Mutating an antibody Fv against a Streptomyces peptidase inhibitor family I36 protein

The target, a Streptomyces peptidase inhibitor family I36 protein: MRARKFVALAATGLSALGIGLATSGTANAAETCTSGYACLYYNSNYKGAFYRQYFDIPNYANYYFSASAAGSAGAGLSVKNNTASVDNWDSYNGIRIYYNSGYQGTSQGIPAYGQANLNPDLKNDNASGKFY

The starting Fv, numbered sequentially along each chain: VH: QVQLQESGPELVKPGASVKISCKASGYSITDSAFSWVKQSNGKSLEWIGIIPALNGIANYNQKFKGKATLTVDQASSTAYMQLNSLTSEDSAVYYCVRSTHSDPYRMYWGQGTTLTVSS VL: DIVLTQSPSSIYASLGERVTLTCKASQDVSGRVNWFQQKPGKSPKTLIYRATNLFDGVPSRFSGGGSGQDYSLTISSLEFEDIGIYYCLQLSKSTGTFGGGTRLEIK

This is the structural model for those sequences.
């Protein structure tokens, strides 16, 4: 079972004030994948922005990447058709990524506590994901 | 070791709303998920939904969409369930159930909240 | 739509007897089954999680087993305090489904 990972932040002083868009104004931990979640990454090899998925999602269209400890590339973009790799931190459930919404079309399973780059026919062509 | 304290019994009129609380003692709830269960007539158990504390985004049994709203307040270590448009069919005991994100199967049950909907 | 069927609906057994309760799922649930005990007037208590894991503080006379669609709870030697209703639950990431319960009584 993977251990939880935390990134400690150094507190920043005067620059914390009032810079909400470019910086949060506080030192924040860079986010890592969380036990119990399957994490979908914008870039291959678990790099870039991510989405931490806990429940089945029948359509990724209204779900969005956020910056991770592995980078911010792709942050703000829809998870739908923009996912390159999956790091599954659920120890008991695999996740299956599908080409079409509603868990339809070609698919790729990433086993419990497993990880994989999406196959060429799913990379940047993902629409739904369901735990199995 | 894990202590869950649900709010006390409720007697309410049809059409009203009620908000049941479930306070977790002694621990941060950032790693927790809270589930809610309805028990009718002292026997029939039904899963209502679950809310992970990390992101606060609930998932519902379809039967309870529109009836139940789940929330969590990390600052007070309290999960809530609001039930709307109450009818006599909503009279039951409601349990909160705490588990973790990493092992949602290791479940700790609250003591239950009795809801009576009566004219 | 996963349905859990518990059998038997009632068990009458003697003190010290080995008792086995069953829970059958309508499809493969891959060991994602919990067992609970509910004594009269009390909340449910978790006995077994993920088919075989004994919950904290549960006596060792309780054990769980099974796989696929077929799961069981065994009490190796029945005691008076074991009277109550036993429920199984299957839990997916999205939803859970309870069995109808098995009532356990002492002869």
């Amino acid at each position: 079972m993977r251990a939880r990972k935390f990134v400690a932040l150094a507190a920043t002083g005067l620059s914390a004030l009032g810079i909400g868009l470019a910086t949060s104004g506080t030192a924040n931990a860079a986010e890592t994948c969380t036990s119990g979640y399957a994490c979908l990454y914008y870039n291959s090899n678990y790099k870039g922005a991510f989405y931490r998925q806990y429940f089945d999602i029948p359509n990724y269209a209204n779900y969005y990447f956020s910056a991770s400890a592995a980078g911010s590339a792709g942050a703000g973009l829809s998870v739908k058709n923009n996912t390159a790799s999956v790091d599954n931190w659920d120890s008991y459930n695999g996740i299956r990524i599908y080409y079409n919404s509603g868990y339809q079309g070609t698919s790729q399973g990433i086993p419990a506590y497993g990880q994989a780059n999406l196959n060429p026919d799913l990379k940047n062509d993902n629409a739904s994901g369901k735990f199995y | 070791q894990v202590q869950l304290q649900e709010s006390g019994p409720e007697l309410v009129k049809p059409g009203a709303s009620v908000k049941i609380s479930c306070k977790a003692s002694g621990y941060s709830i950032t790693d927790s998920a809270f589930s809610w269960v309805k028990q009718s007539n002292g026997k029939s158990l039904e899963w209502i939904g679950i809310i992970p504390a990390l992101n606060g985004i609930a998932n519902y049994n379809q039967k309870f969409k529109g009836k139940a709203t789940l929330t969590v307040d990390q600052a007070s270590s309290t999960a809530y369930m609001q039930l709307n448009s109450l009818t006599s069919e909503d009279s039951a005991v409601y349990y909160c159930v705490r588990s973790t994100h990493s092992d949602p199967y290791r479940m700790y049950w609250g003591q239950g909240t009795t809801l009576t909907v009566s004219s | 739509d996963i349905v859990l069927t518990q059998s038997p609906s009632s068990i009458y057994a003697s003190l010290g007897e080995r008792v086995t309760l069953t829970c059958k799922a309508s499809q493969d649930v891959s060991g994602r089954v919990n067992w609970f005990q509910q004594k009269p007037g009390k909340s449910p208590k978790t006995l077994i999680y993920r088919a075989t894991n004994l919950f904290d503080g549960v006596p060792s006379r309780f054990s769980g087993g099974g796989s696929g669609q077929d799961y069981s709870l065994t009490i190796s030697s029945l005691e008076f305090e074991d009277i109550g209703i036993y429920y199984c639950l299957q839990l997916s990431k999205s939803t859970g489904t309870f069995g109808g319960g098995t009532r356990l009584e002492i002869k």

Nothing here is measured in the lab: every structure is a prediction, and each effect is judged from the modelled interface.

Candidate 1. Heavy A33L + I57E changes CDR-H1 and CDR-H2, where Ala33 only grazes target Tyr54 and Ile57 hardly reaches target Phe55. Predicted affinity is higher than for the starting Fv, and this becomes the reference. Leu33 packs against target Tyr54, Glu57 hydrogen-bonds to target Tyr51, and the heavy His101 backbone gains a bond to Tyr54. Heavy Pro52 loses its contact with Tyr54, and light Ser94 its bond to target Asp56. Both new side chains plausibly make better use of nearby tyrosines, but their contributions cannot be separated.

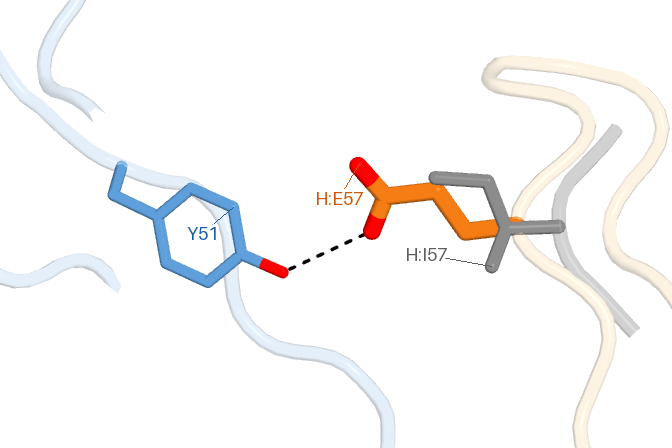
Heavy I57E beside target Tyr51, with the old side chain gray, the new one orange and target residues blue. Only one of the repeated predictions is pictured each time, with dashes for its possible hydrogen bonds; the description keeps to bonds found in a majority of the models.

Candidate 2. Heavy N55D puts a charge on a CDR-H2 asparagine that just brushes target Tyr37 and Arg52. The mutation is predicted to be tolerated, with no real gain, and the reference stands. Asp55 hydrogen-bonds to Tyr37 but makes no salt bridge with Arg52. The new bond may only repay the cost of taking a carboxylate out of water.

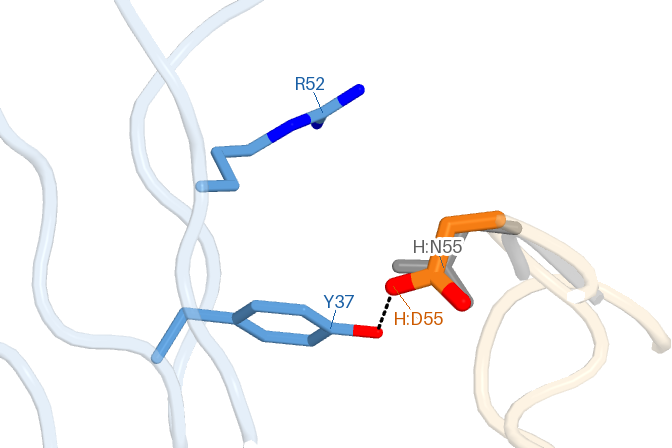
Heavy N55D with target Tyr37 and Arg52.

Candidate 3. Light S94Y enlarges a CDR-L3 serine that rests against target Asp56. The modelled interaction gets weaker, so Ser94 stays. The tyrosine hydrogen-bonds to target Tyr54 and packs on both Tyr54 and Phe55, while heavy Pro52 regains its Tyr54 contact. These additions do not explain the loss, though the ring may be awkward to accommodate beside Asp56.

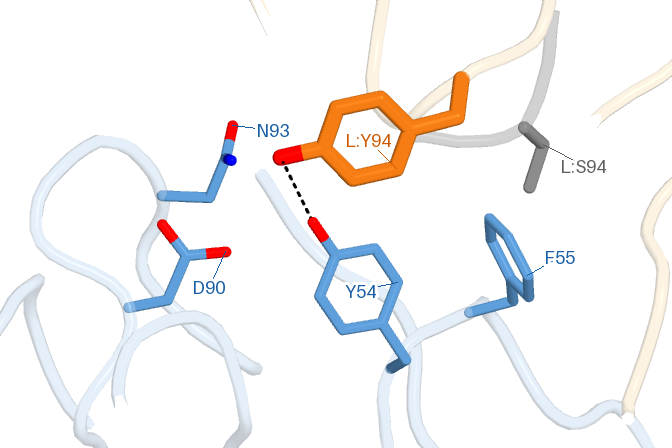
Light S94Y with target Tyr54, Phe55, Asp90 and Asn93, the old binder overlaid on the new pose.

Candidate 4. Heavy N55D + Y105F pairs the aspartate at the lightly engaged Asn55 with removal of the hydroxyl from Tyr105, which lies against target Tyr92 in CDR-H3. This candidate is predicted to bind far worse and is dropped. The model cannot place it with confidence. Since N55D alone is tolerated, suspicion falls on Y105F or on the combination. The hydroxyl has no evident bond to the target, so any role it has may be in shaping the loop.

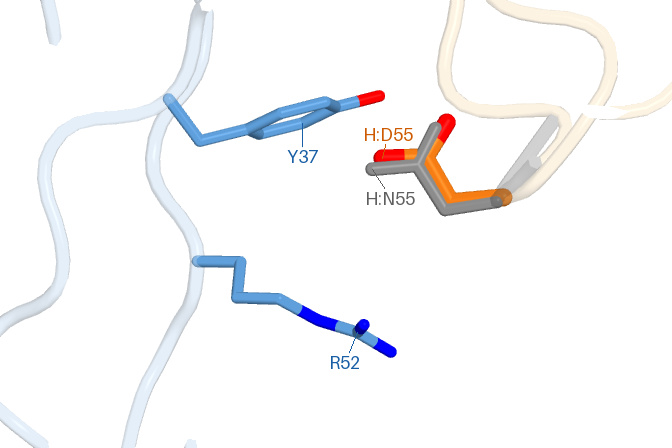
Heavy N55D with target Tyr37 and Arg52, overlaid on the reference pose.

Candidate 5. Light G96S adds a side chain to a CDR-L3 glycine that has no consistent contact with the target. The mutation is predicted to be advantageous and joins the reference. Ser96 does not engage the target either, but nearby light Lys93 gains a backbone-to-backbone hydrogen bond with target Asp56. The effect is probably indirect: serine allows fewer backbone conformations than glycine and may steady the loop that presents Lys93.

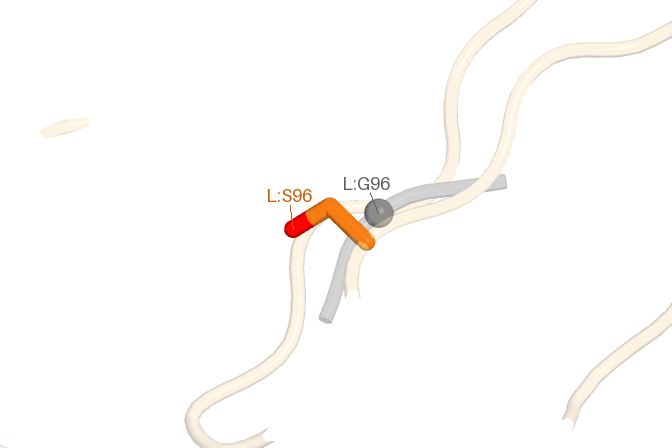
Light G96S, with no target residue near enough to draw.

Candidate 6. Heavy N59R + light R32L alters both chains. Heavy Asn59 packs against target Phe55, while light Arg32, in CDR-L1, hydrogen-bonds to target Asn93 and the backbones of Tyr92 and Tyr132. Predicted affinity is much lower, and the pair is discarded. No reliable pose emerges. Leucine cannot replace the arginine's hydrogen bonds, which is a likely cause, but a long charged residue beside Phe55 could also be responsible.

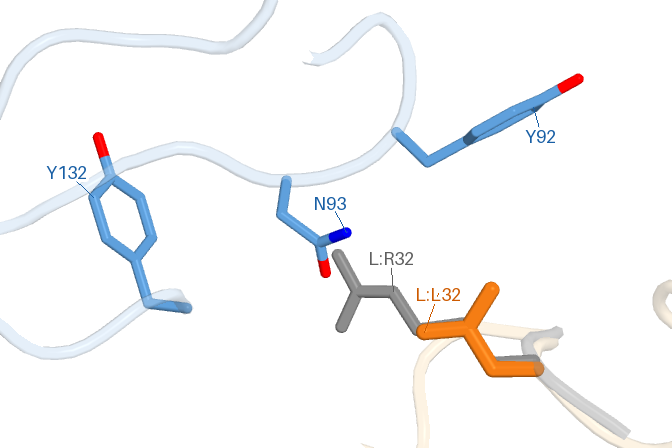
Light R32L with target Tyr92, Asn93 and Tyr132, overlaid on the reference pose.

Candidate 7. Heavy N55Y tries an aromatic ring where the asparagine skims target Tyr37 and Arg52. Predicted affinity is about the same, and the reference is kept. Tyr55 hydrogen-bonds to target Glu31 and Arg52, packs on Thr34, Tyr37 and Arg52, and bonds to Tyr37 through its backbone. However, heavy Leu54 loses its packing on Thr34 and Tyr37, and heavy Glu57 its bond to target Tyr51. The ring seems to gain its contacts at its neighbours' expense.

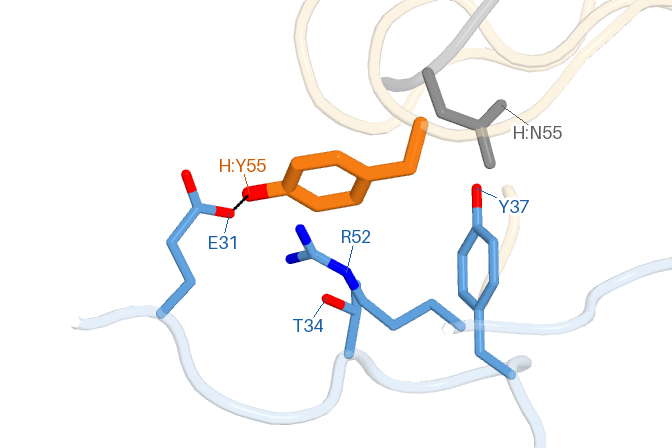
Heavy N55Y among target Glu31, Thr34, Tyr37 and Arg52.

Candidate 8. Heavy L54Y + E57L replaces two CDR-H2 residues: Leu54, which sits on target Thr34 and Tyr37, and Glu57, which packs and hydrogen-bonds with target Tyr51. The pair is predicted to be severely damaging and is not kept. Its placement is too uncertain for contacts to be read. Leucine cannot make the glutamate's bond, and tyrosine may be too bulky at 54, so either could be at fault.

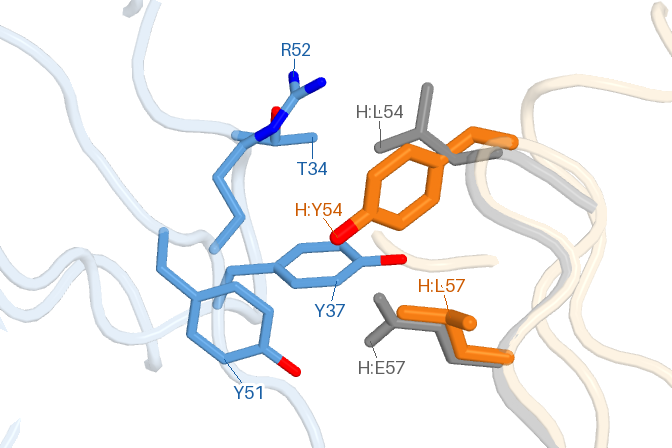
Heavy L54Y + E57L with target Thr34, Tyr37, Tyr51 and Arg52, overlaid on the reference pose.

Candidate 9. Light R50L removes the charge from a CDR-L2 arginine lying against target Tyr92. The modelled interaction is essentially unchanged, and Arg50 remains in the reference. Leucine packs on the same tyrosine, suggesting that this position mainly supplies a surface for the ring and has little need of the charge.

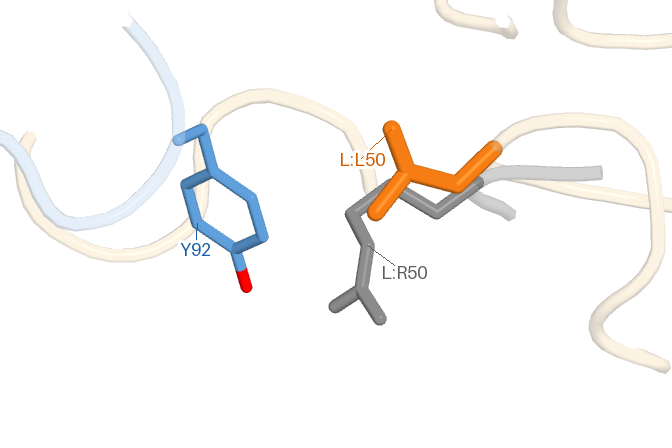
Light R50L beside target Tyr92.

Candidate 10. Heavy P52F + S102M enlarges Pro52 in CDR-H2, which contacts target Phe55, and Ser102 in CDR-H3, which contacts target Ser35. The candidate is predicted to bind much more weakly and is set aside. Met102 still touches Ser35, but Phe52 packs on target Tyr37 and Tyr54 instead of Phe55. Heavy Leu54 loses target Thr34 and Tyr37, and heavy His101 also loses Tyr37. New contacts from light Arg32 to target Asn93 and light Ser94 to target Asp56 do not compensate. The phenylalanine may crowd its neighbours off Tyr37, although a methionine effect cannot be excluded.

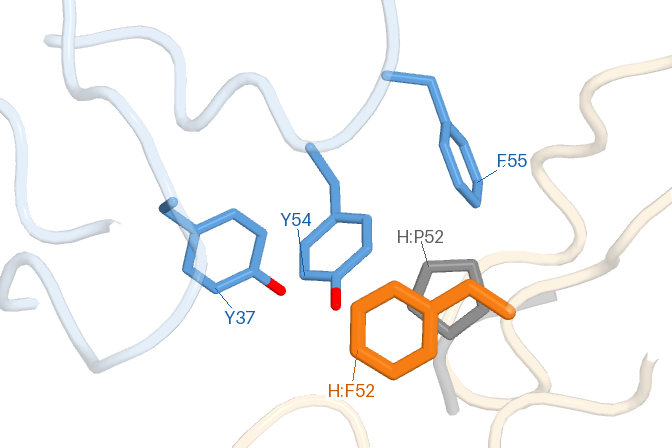
Heavy P52F with target Tyr37, Tyr54 and Phe55.

Candidate 11. Heavy E57G strips away the side chain that packs and hydrogen-bonds with target Tyr51. The modelled interaction gets much weaker, so Glu57 stays. The pose shifts, and the Gly57 backbone bonds to target Tyr113. Heavy Leu54 leaves target Thr34, while heavy His101 loses its bonds to target Ser35 and Tyr54. The glutamate appears to help hold the whole heavy chain in register, though glycine may also loosen CDR-H2.

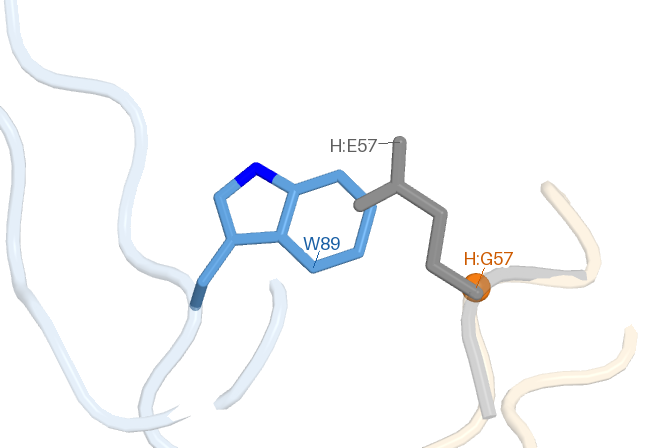
Heavy E57G with target Trp89, the old binder overlaid on the new pose.

Candidate 12. Light K93I substitutes a CDR-L3 lysine that forms a salt bridge with target Asp90, hydrogen-bonds to the backbones of Gly36 and Tyr54, and packs on Tyr54, Phe55 and Phe131. Its own backbone pairs with target Asp56. Predicted affinity is far lower, and the lysine is retained. The model finds no convincing pose. Lysine probably suits this site because its long carbon chain passes the aromatic rings and delivers a positive charge to the oxygens beyond, whereas isoleucine has neither the reach nor the charge.

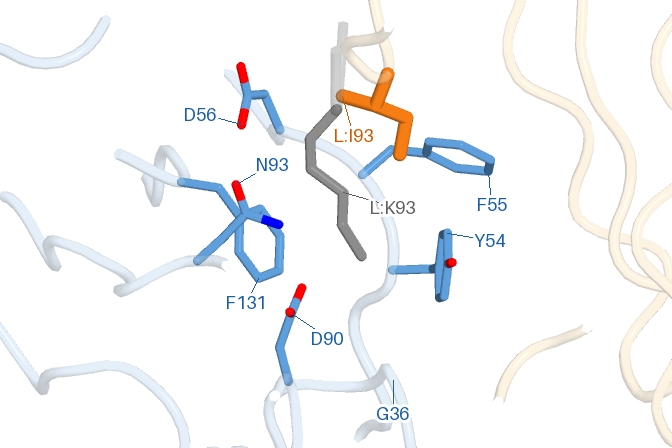
Light K93I with target Gly36, Tyr54, Phe55, Asp56, Asp90, Asn93 and Phe131, overlaid on the reference pose.

Candidate 13. Heavy E57R + D103N reverses the charge of the residue bonded to target Tyr51 and neutralizes a CDR-H3 aspartate that only grazes target Tyr92. This candidate is predicted to bind far worse and goes no further. The Fv takes a different pose, in which Arg57 forms a salt bridge with target Asp87, packs on Trp89 and bonds through its backbone to Tyr113. Asn103 has no stable contact. Given the glycine result, losing Glu57 is a plausible cause, although D103N is not tested alone.

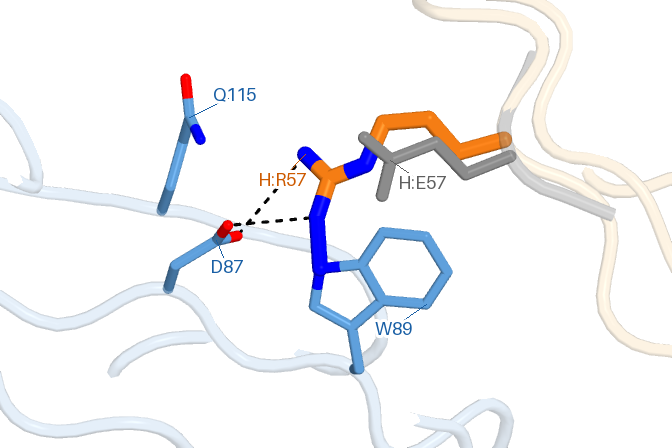
Heavy E57R with target Asp87, Trp89 and Gln115, the old binder overlaid on the new pose.

Candidate 14. Heavy H101T shrinks a CDR-H3 histidine that packs on target Tyr37 and Tyr54, hydrogen-bonds to the Ser35 backbone, and bonds to Tyr54 through its own backbone. The candidate is predicted to bind more tightly and becomes the reference. Thr101 makes the same contacts, so they do not explain the gain. A compact, beta-branched residue may simply hold that arrangement with less strain.

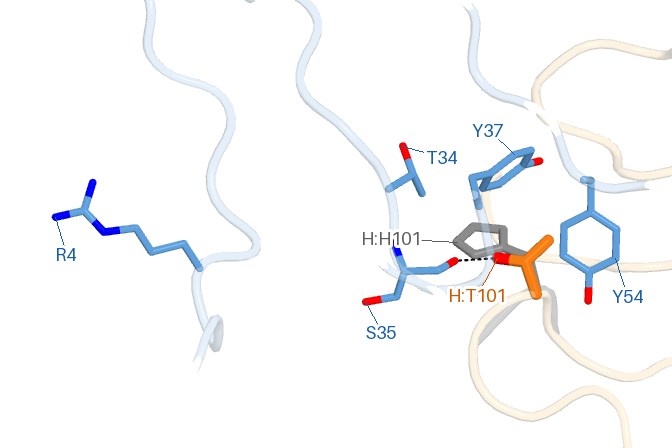
Heavy H101T with target Arg4, Thr34, Ser35, Tyr37 and Tyr54.

Candidate 15. Heavy E57I puts the starting isoleucine back in place of the glutamate that engages target Tyr51. The reversion is predicted to be highly damaging and is rejected. It yields no trustworthy pose, consistent with the need for a polar partner for Tyr51. Yet the starting Fv does dock with Ile57, so the dependence on glutamate may have grown with the other mutations.

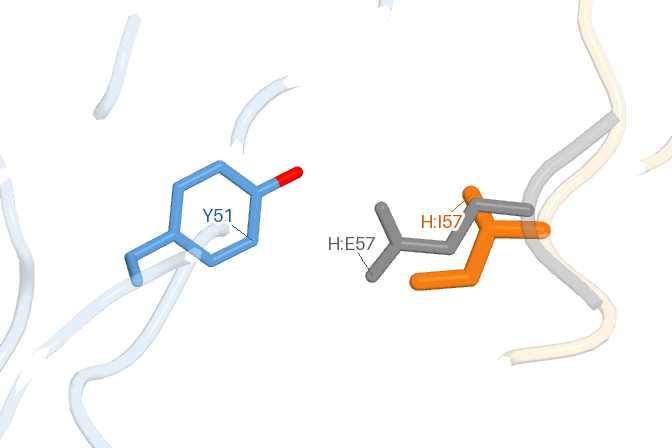
Heavy E57I beside target Tyr51, overlaid on the reference pose.

Candidate 16. Heavy S102R places a long cationic side chain where the serine touches target Ser35. Predicted affinity hardly moves, and the reference is unchanged. Arg102 keeps that packing and adds a hydrogen bond to Ser35, but heavy Thr101 loses its backbone bond to target Tyr54, and light Lys93 its contact with target Phe55. The gains and losses appear to cancel.

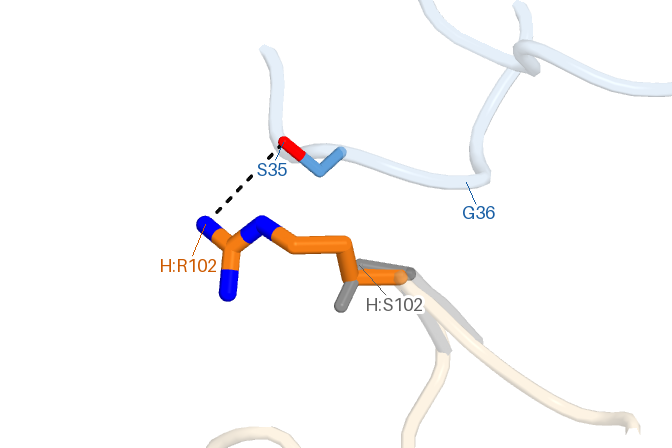
Heavy S102R with target Ser35 and Gly36.

The best design is candidate 14, which carries heavy A33L + I57E + H101T and light G96S. It has a confidently modelled interface and is predicted to bind far better than the starting Fv.

Its sequence: VH: QVQLQESGPELVKPGASVKISCKASGYSITDSLFSWVKQSNGKSLEWIGIIPALNGEANYNQKFKGKATLTVDQASSTAYMQLNSLTSEDSAVYYCVRSTTSDPYRMYWGQGTTLTVSS VL: DIVLTQSPSSIYASLGERVTLTCKASQDVSGRVNWFQQKPGKSPKTLIYRATNLFDGVPSRFSGGGSGQDYSLTISSLEFEDIGIYYCLQLSKSTSTFGGGTRLEIK

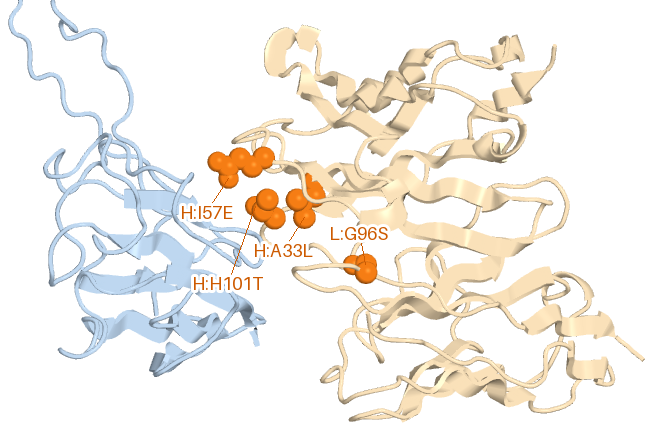
The final complex, with the target pale blue, the binder pale orange and side chains that differ from the start as orange spheres.

Against this aromatic, mostly loop-built site, the predictions favor well-placed polar anchors surrounded by modestly sized packing residues. The clearest anchors are light Lys93, reaching target Asp90 and nearby backbone oxygens, and heavy Glu57, bonding to target Tyr51 on a strand. Light Arg32, which bonds around target Tyr92, Asn93 and Tyr132, and heavy Tyr105, against Tyr92, also look worth keeping, though each is changed only in a pair.

Over target Tyr37, Tyr54 and Phe55, the favored design uses heavy Leu33, Ile50, Pro52, Leu54 and Asn59, with a small polar threonine at heavy 101. In CDR-L3, the predictions prefer serine to tyrosine at 94 and to glycine at 96. There is latitude at heavy 55, heavy 102 and light 50, but no predicted gain from the replacements tried. They argue against swapping the charged anchors for hydrophobic residues, and for caution with large rings at heavy 52 and 54. An added contact is a poor guide by itself, especially when it displaces one that a neighbour already makes.